Client: Which surface of the target does this nanobody cover?
The target, a Peptidase S24-like protein from Paenibacillus: MGKFFYRVNDDGMSGDYIHDGDLVLISETQYVSPNEISAIASDLDISRILLRRVTTDGSVYILVPSNPEYELESREEILVVGKVIKKVI
The starting nanobody, numbered sequentially rather than by an antibody scheme: QVQLQESGGGLVQPGGSLRLSCAASGTTVSSTSMGWYRQAPGKERELVASILVLGGEIYAESVEGRFTISRDNVKNTLYLQMNSLKPEDTAMYYCRDYGSKSWGQGTQVTVSS

Predicted starting complex, target first:
């Protein structure tokens, strides 16, 4: 299980004090836990990562930002690449 | 028009408990995703917990295992049960309705010895 640094590219997790441009440490995993911040790839190109909490609500995944100005999103499929374990800065 | 009114805040010693309430009107608490946020002076508003339409629950890591979000559909009220309170939980607590993007006016929680 690897770990990698990632430069955050939106403000969706500002309710966890994670802002656009921050550096976070991500632990690789394909699994989700609703209370952890998951790293979600948008497609096969894992260079486009979104940080959100993820849980199921019925038969779909719900991506939950902690920034109240961002919308909750539902998706039928997700590609999980990791989880945030530390904000470096 | 959605209106949310928080109550139940107060002064409590470390290790104590409080239950916050958010009475809703203009919406049904079971038909929308809702959450609790908090803001201490000089800090940004941070997520505490969310509850989704079908009952999924999200908690910030700092409160997981100590706080429980719930709702009462008969009273149309969202709750936050806060146990094992710590000084760092001191903040104004706000109710959020994600569907209407509405906020309550907040209720103060102060944890001090």
């Amino acid at each position: 299980m690897g770990k990698f640094f990632y430069r955050v590219n939106d403000d969706g997790m500002s309710g966890d004090y994670i802002h656009d441009g921050d550096l976070v440490l991500i632990s690789e995993t394909q699994y989700v836990s609703p209370n952890e911040i998951s790293a979600i790839a948008s497609d096969l190109d894992i260079s486009r990562i979104l940080l959100r909490r993820v849980t199921t609500d019925g038969s779909v995944y719900i991506l939950v930002p902690s920034n109240p100005e961002y919308e909750l999103e539902s998706r039928e499929e997700i590609l999980v690449v990791g989880k945030v374990i530390k904000k470096v800065i | 028009q959605v209106q949310l009114q928080e109550s139940g805040g107060g002064l409590v010693q470390p290790g104590g408990s409080l239950r916050l309430s958010c009475a809703a009107s203009g919406t049904t608490v079971s038909s929308t995703s809702m959450g609790w946020y908090r803001q201490a002076p000089g800090k940004e508003r941070e997520l505490v917990a969310s509850i989704l339409v079908l009952g999924g629950e999200i908690y910030a890591e700092s409160v997981e295992g100590r706080f429980t979000i719930s709702r009462d559909n008969v009273k149309n009220t969202l709750y936050l049960q806060m146990n094992s309170l710590k000084p760092e939980d001191t903040a104004m607590y706000y109710c959020r309705d994600y569907g209407s993007k509405s906020w309550g006016q907040g209720t103060q929680v102060t944890v001090s010895s």

Consultant: It covers several loops and the neighbouring strands. The binder's framework meets target Gly15, Tyr17, His19, Asn35, Ser66 and Pro68. CDR2 lies over Asn35, Asp57 and the strand residues Arg53, Thr55, Ile62 and Val64, while CDR3 reaches Pro68, Glu71 and Leu72. These structures, and all the binding changes, are computed rather than measured.

Client: Tell me if I58K, in CDR2, compromises binding.

Consultant: Yes, predicted binding suffers badly. Binder Ile58 rests against target Pro34, Arg53, Thr55 and Val64, whereas the lysine variant has no reliable placement. A positive charge probably sits poorly in a partly nonpolar site beside an arginine.

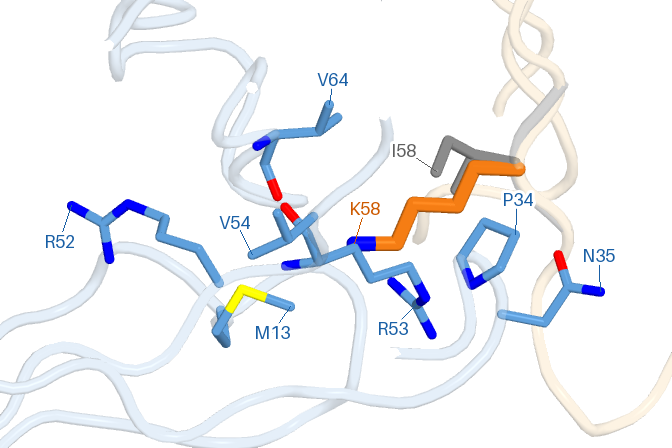
I58K laid onto the earlier pose near target Pro34, Arg53 and Val64, with the old side chain gray, the new one orange and the target blue. Here and below, any dashes link polar atoms that lie close in one sampled model; only those that persist from model to model count as bonds in the text.

Client: Is L54Y, also in CDR2, deleterious?

Consultant: No, it is predicted to be advantageous. Leucine touches target Asp57 and hydrogen-bonds to it through the backbone. Tyrosine spreads across Thr55, Thr56, Asp57 and Ile62, hydrogen-bonding to Thr55 and the Thr56 backbone. That broader coverage seems to outweigh some contacts lost by binder Leu52 and Ile58. This becomes the current lead.

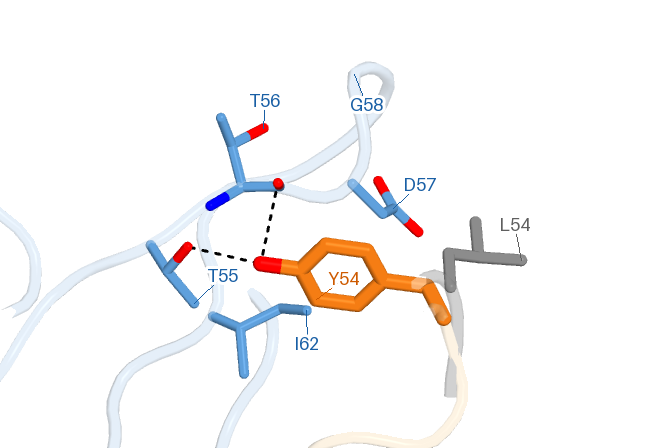
L54Y beside target Thr55, Thr56, Asp57 and Ile62.

Client: Evaluate L52Y against the current lead.

Consultant: It probably underperforms by a wide margin. Leu52, in CDR2, leans on target Ile62; with tyrosine, the model cannot settle on a complex. The ring may be too bulky here.

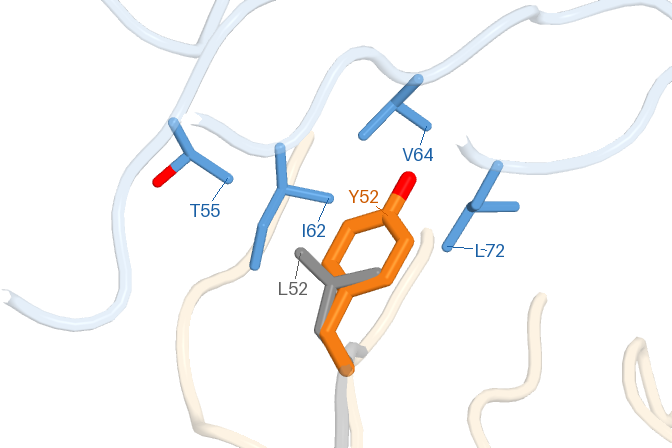
L52Y on the earlier pose, with target Thr55, Ile62, Val64 and Leu72.

Client: Does L52Y/Y54L/Y59R reduce affinity?

Consultant: Yes, predicted affinity falls sharply, and no dependable pose emerges. The variant gives up the binder's Tyr54 contacts and alters Tyr59, whose backbone bonds to target Asn35. L52Y is damaging alone, so this says little about the other substitutions.

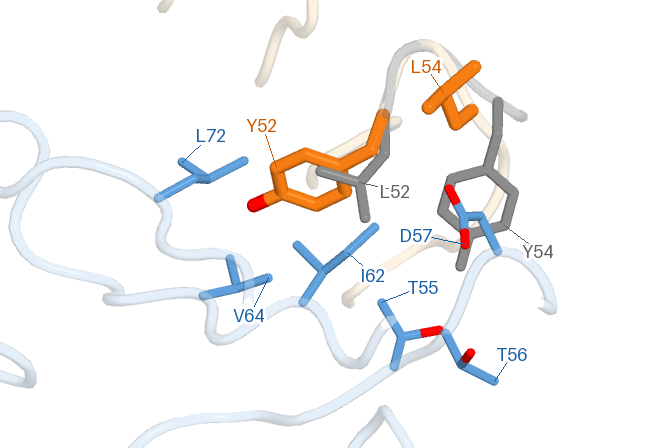
Y54L and L52Y on the earlier pose, near target Thr55, Asp57, Ile62 and Val64.

Client: Sort G55P into stronger binder, weaker binder or no change.

Consultant: Weaker binder, as modelled. This CDR2 glycine has no lasting contact, and proline reaches target Asp57. However, binder Leu52 leaves Ile62 and binder Tyr54 leaves Thr55, perhaps because proline restricts the loop's shape.

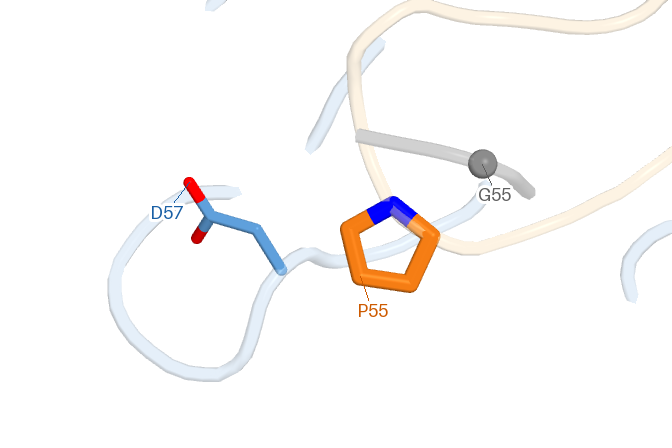
G55P beside target Asp57.

Client: Consider Y54Q. Does it raise, lower or preserve binding?

Consultant: It lowers predicted binding greatly. Of tyrosine's contacts along target Thr55 to Asp57 and with Ile62, glutamine keeps only Ile62. Binder Glu44 also stops resting against Tyr17. A flexible polar side chain seems a poor replacement for the ring's broad surface.

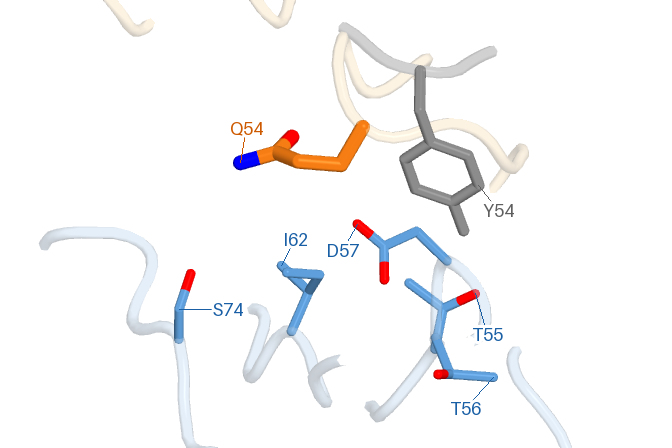
Y54Q with target Thr55, Thr56, Asp57 and Ile62.

Client: Tell me if T32V/G55P/R96V compromises binding.

Consultant: It doesn't; the prediction is stronger, and all three enter the current lead. Binder position 32, in CDR1, stays off the target. Pro55 meets Asp57 and forms a backbone hydrogen bond to target Thr55, which binder Tyr54 lets go. In CDR3, Val96 only grazes Pro68, giving up arginine's hydrogen bond there and its salt bridge to Glu69.

Elsewhere, binder Leu47, Ile58 and Tyr98 gain contact with Gly15, Arg53 and Pro68 respectively, while Leu52 loses Ile62. The interface may be resettling, but this step cannot credit any one substitution.

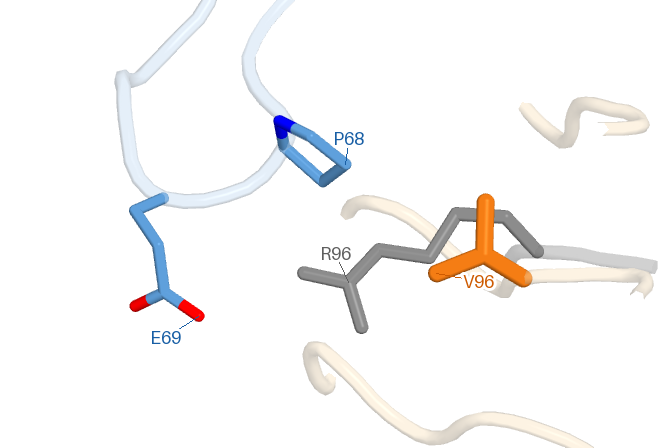
R96V near target Pro68 and Glu69.

Client: Is S33A/I58F/Y98F deleterious?

Consultant: Yes, severely so in the prediction, with no credible docking. In the current lead, binder Ser33 skims target Leu72, Ile58 sits against Arg53 and Val64, and Tyr98 against Pro68. Phenylalanine might crowd position 58, though the effects cannot be separated.

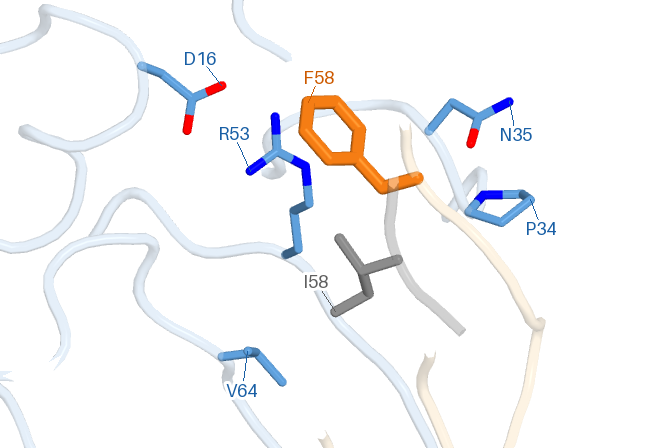
I58F among target Pro34, Asn35, Arg53 and Val64.

Client: Evaluate K101Q, in CDR3, against the current lead.

Consultant: It probably underperforms. Lysine lies along target Glu69 and forms a salt bridge with Glu71. Neutral glutamine only brushes Pro68 and Glu69, suggesting that this acidic loop favors a positive partner.

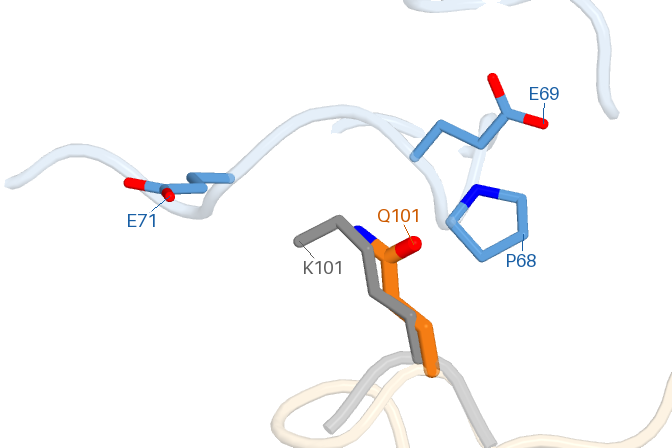
K101Q facing target Pro68, Glu69 and Glu71.

Client: Does V32T reduce affinity?

Consultant: No, predicted affinity seems steady, and neither residue holds a target contact. The current lead keeps valine, but its earlier gain apparently doesn't need it. Since G55P alone scores as a loss, that points to R96V, at least alongside proline. The contacts don't readily explain why removing that arginine would help.

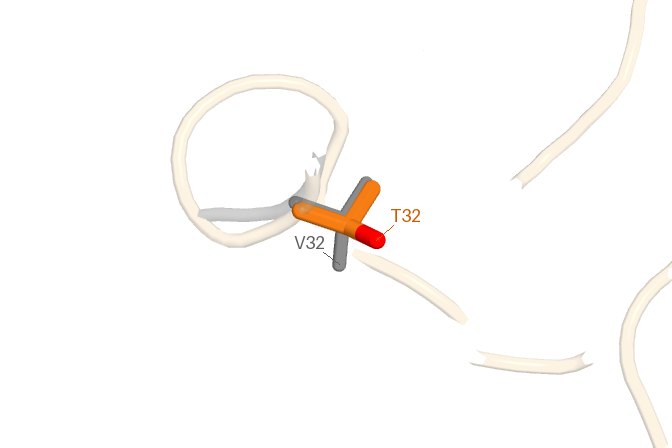
V32T, with no target residue close enough to draw.

Client: Sort P55A/I58D/Y59A: stronger, weaker or no change?

Consultant: A much weaker binder by prediction, with no trustworthy pose. These CDR2 positions normally engage target Thr55 and Asp57, Arg53 and Val64, and Asn35. Putting aspartate against nonpolar Val64 could be costly even with Arg53 nearby, but the blame may be shared.

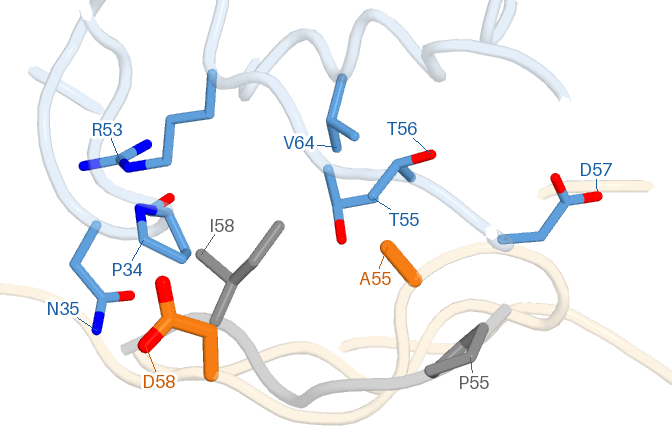
P55A and I58D on the earlier pose, near target Arg53, Thr55, Asp57 and Val64.

Client: Consider K101G. Which way does binding move?

Consultant: Far down, in the model. Glycine loses both the Glu71 salt bridge and the contact with target Glu69. Glutamine's milder penalty suggests that side-chain reach matters as well as charge, although glycine may also loosen the loop.

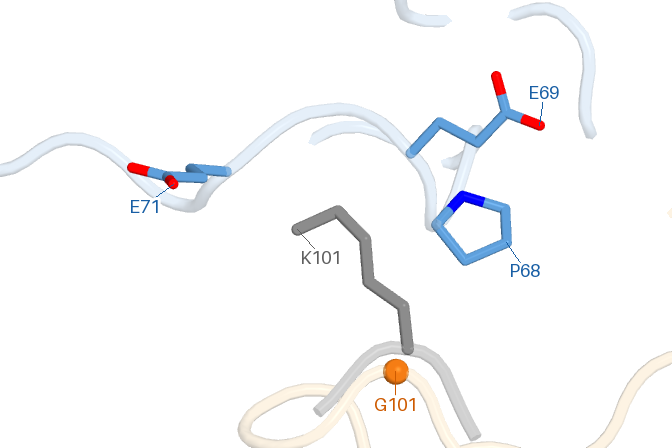
K101G opposite target Pro68, Glu69 and Glu71.

Client: Tell me if Y54M compromises binding.

Consultant: No, predicted binding is intact. Tyrosine now touches target Asp57, Ile62 and Leu72, without its earlier hydrogen bonds, and methionine keeps Asp57 and Ile62. Given glutamine's result, a sizeable, largely nonpolar side chain may be what counts. The current lead retains tyrosine.

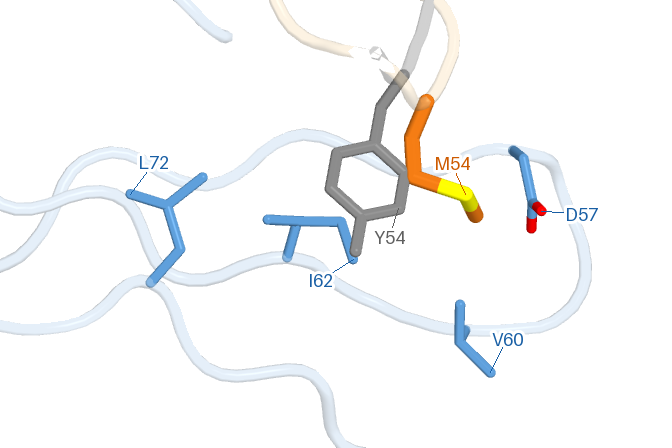
Y54M near target Asp57, Val60, Ile62 and Leu72.

Client: Is L52F/Y54H/K101R deleterious?

Consultant: Yes, the computed loss is large and the binder's placement uncertain. Binder Leu52 lightly touches target Thr55, Val64 and Leu72, and a ring there recalls L52Y. But the Tyr54 contacts and the Lys101 salt bridge are also at stake, so no substitution can be judged individually.

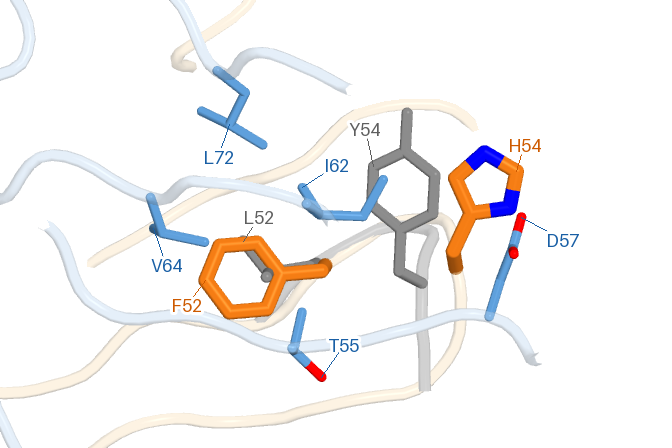
Y54H and L52F on the earlier pose, with target Asp57, Ile62, Val64 and Leu72.

Client: Evaluate I58Y against the current lead.

Consultant: It probably falls far short. Isoleucine fits against target Arg53 and Val64, while tyrosine yields no convincing complex. Together with the lysine result, this suggests a site suited to a compact nonpolar side chain.

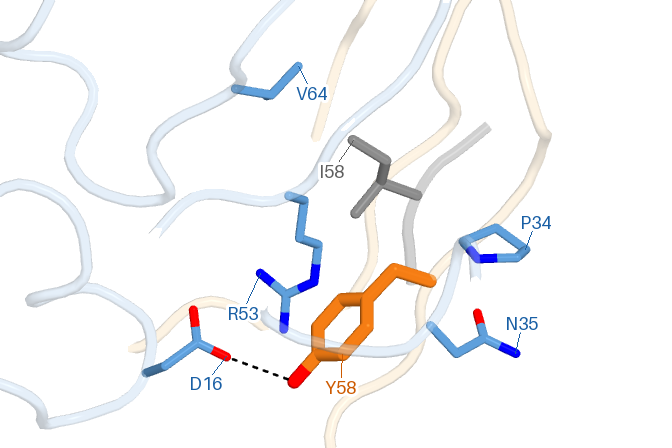
I58Y among target Pro34, Asn35, Arg53 and Val64.

Client: Does Y54F reduce affinity?

Consultant: No, it is expected to hold about level. Phenylalanine only skims target Asp57, losing Ile62 and Leu72, and binder Pro55 and Leu47 shed contacts too. The contacts don't explain this tolerance, but the hydroxyl appears dispensable here. The current lead is unchanged.

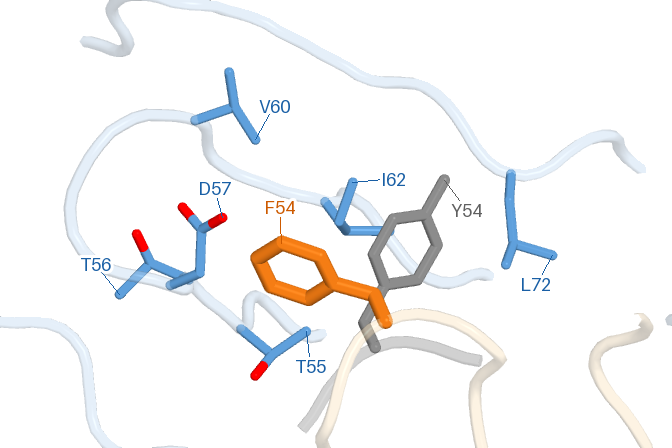
Y54F near target Asp57, Ile62 and Leu72.

Client: Sort L52I: stronger, weaker or no change?

Consultant: Stronger binder, as predicted, and it joins the current lead. Leucine makes only glancing contacts, whereas isoleucine nestles against target Ile62, Val64 and Leu72. Binder Ile58 also regains Thr55, though Leu47 eases off Gly15. Branching nearer the backbone probably fits this hydrophobic patch better without adding bulk.

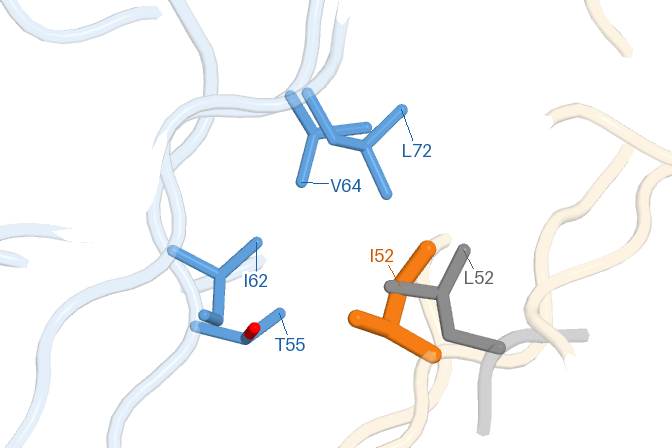
L52I with target Thr55, Ile62, Val64 and Leu72.

Client: Consider I52L/Y54R/P55G. Does it raise, lower or preserve binding?

Consultant: It lowers the prediction. Arginine forms a salt bridge with target Asp57, where tyrosine now makes only light contact. But binder position 52 loses Leu72, position 55 loses Thr56 and Asp57, and Ile58 loses Thr55. The new charge pair apparently cannot repay the lost packing, though its own effect is unknown.

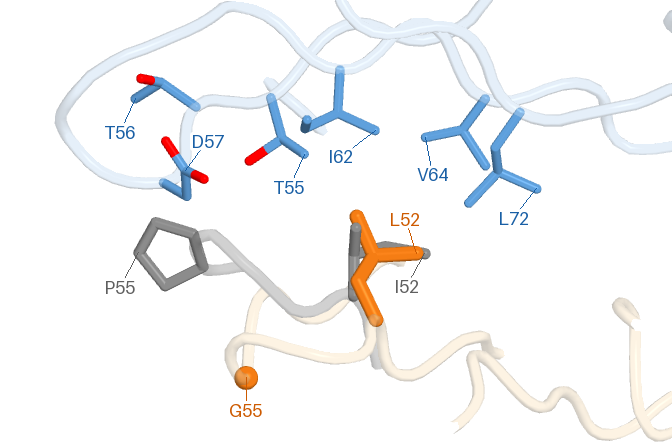
I52L and P55G near target Thr56, Asp57, Ile62 and Leu72.

Client: Tell me if S33I, in CDR1, compromises binding.

Consultant: Yes, heavily, according to the model. Serine just grazes target Leu72, while isoleucine presses against Ile62 and Leu72. Meanwhile binder Ile52 trades Leu72 for Thr55, Pro55 loses Asp57 and Ile58 loses Thr55. The added bulk seems to displace CDR2 from a patch it already fills.

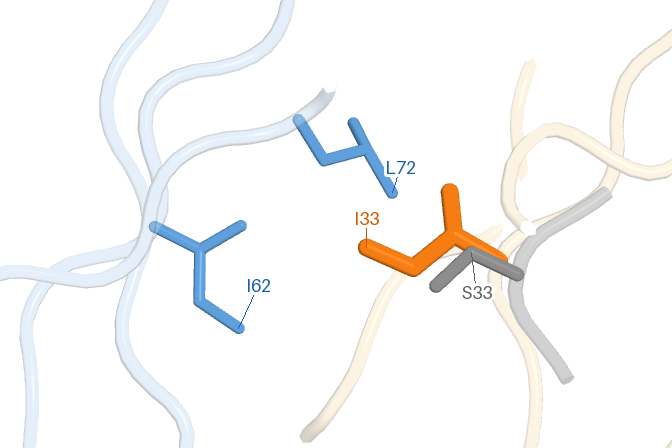
S33I beside target Ile62 and Leu72.

Client: Which design comes out best overall?

Consultant: The one carrying T32V/L52I/L54Y/G55P/R96V. It is predicted to bind far better than the start, with a confidently modelled interface.
Its sequence: QVQLQESGGGLVQPGGSLRLSCAASGTTVSSVSMGWYRQAPGKERELVASIIVYPGEIYAESVEGRFTISRDNVKNTLYLQMNSLKPEDTAMYYCVDYGSKSWGQGTQVTVSS

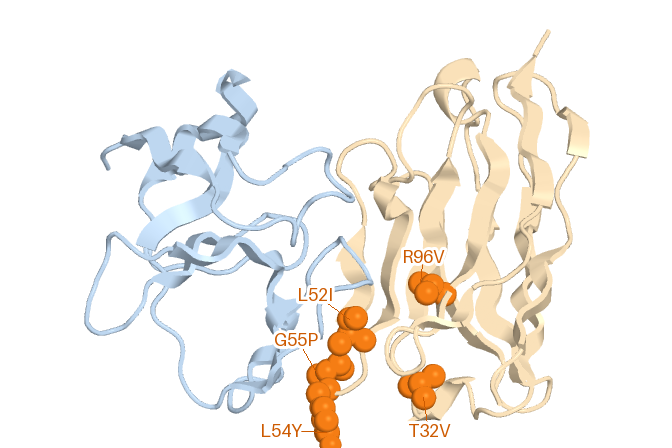
The final complex, target pale blue and binder pale orange, with side chains that differ from the start as orange spheres.

Client: So what does this target want from a binder?

Consultant: The predictions favor compact, branched nonpolar side chains on its strands: binder Ile52 against target Ile62, Val64 and Leu72, and Ile58 against Arg53, Thr55 and Val64. They also favor binder Lys101 opposite Glu69 and Glu71. Binder position 54 suits a large, mostly nonpolar residue, with tyrosine, methionine and phenylalanine comparable. Pro55 is supported only in company with Val96, and position 32 takes valine or threonine.

Around these, binder Glu44 and Glu46 meet target Tyr17, with Glu44 also bonding to His19. Leu47 and Tyr37 bond to the Gly15 and Ser66 backbones, Glu64 and the Tyr59 backbone hold Asn35, and Tyr98 and Trp103 cover Pro68. None of these is varied alone, so their preferences remain open.

On the binder, the predictions argue against aromatic rings at 52 or 58, lysine at 58, glutamine at 54, added bulk at 33, and removing the positive charge at 101.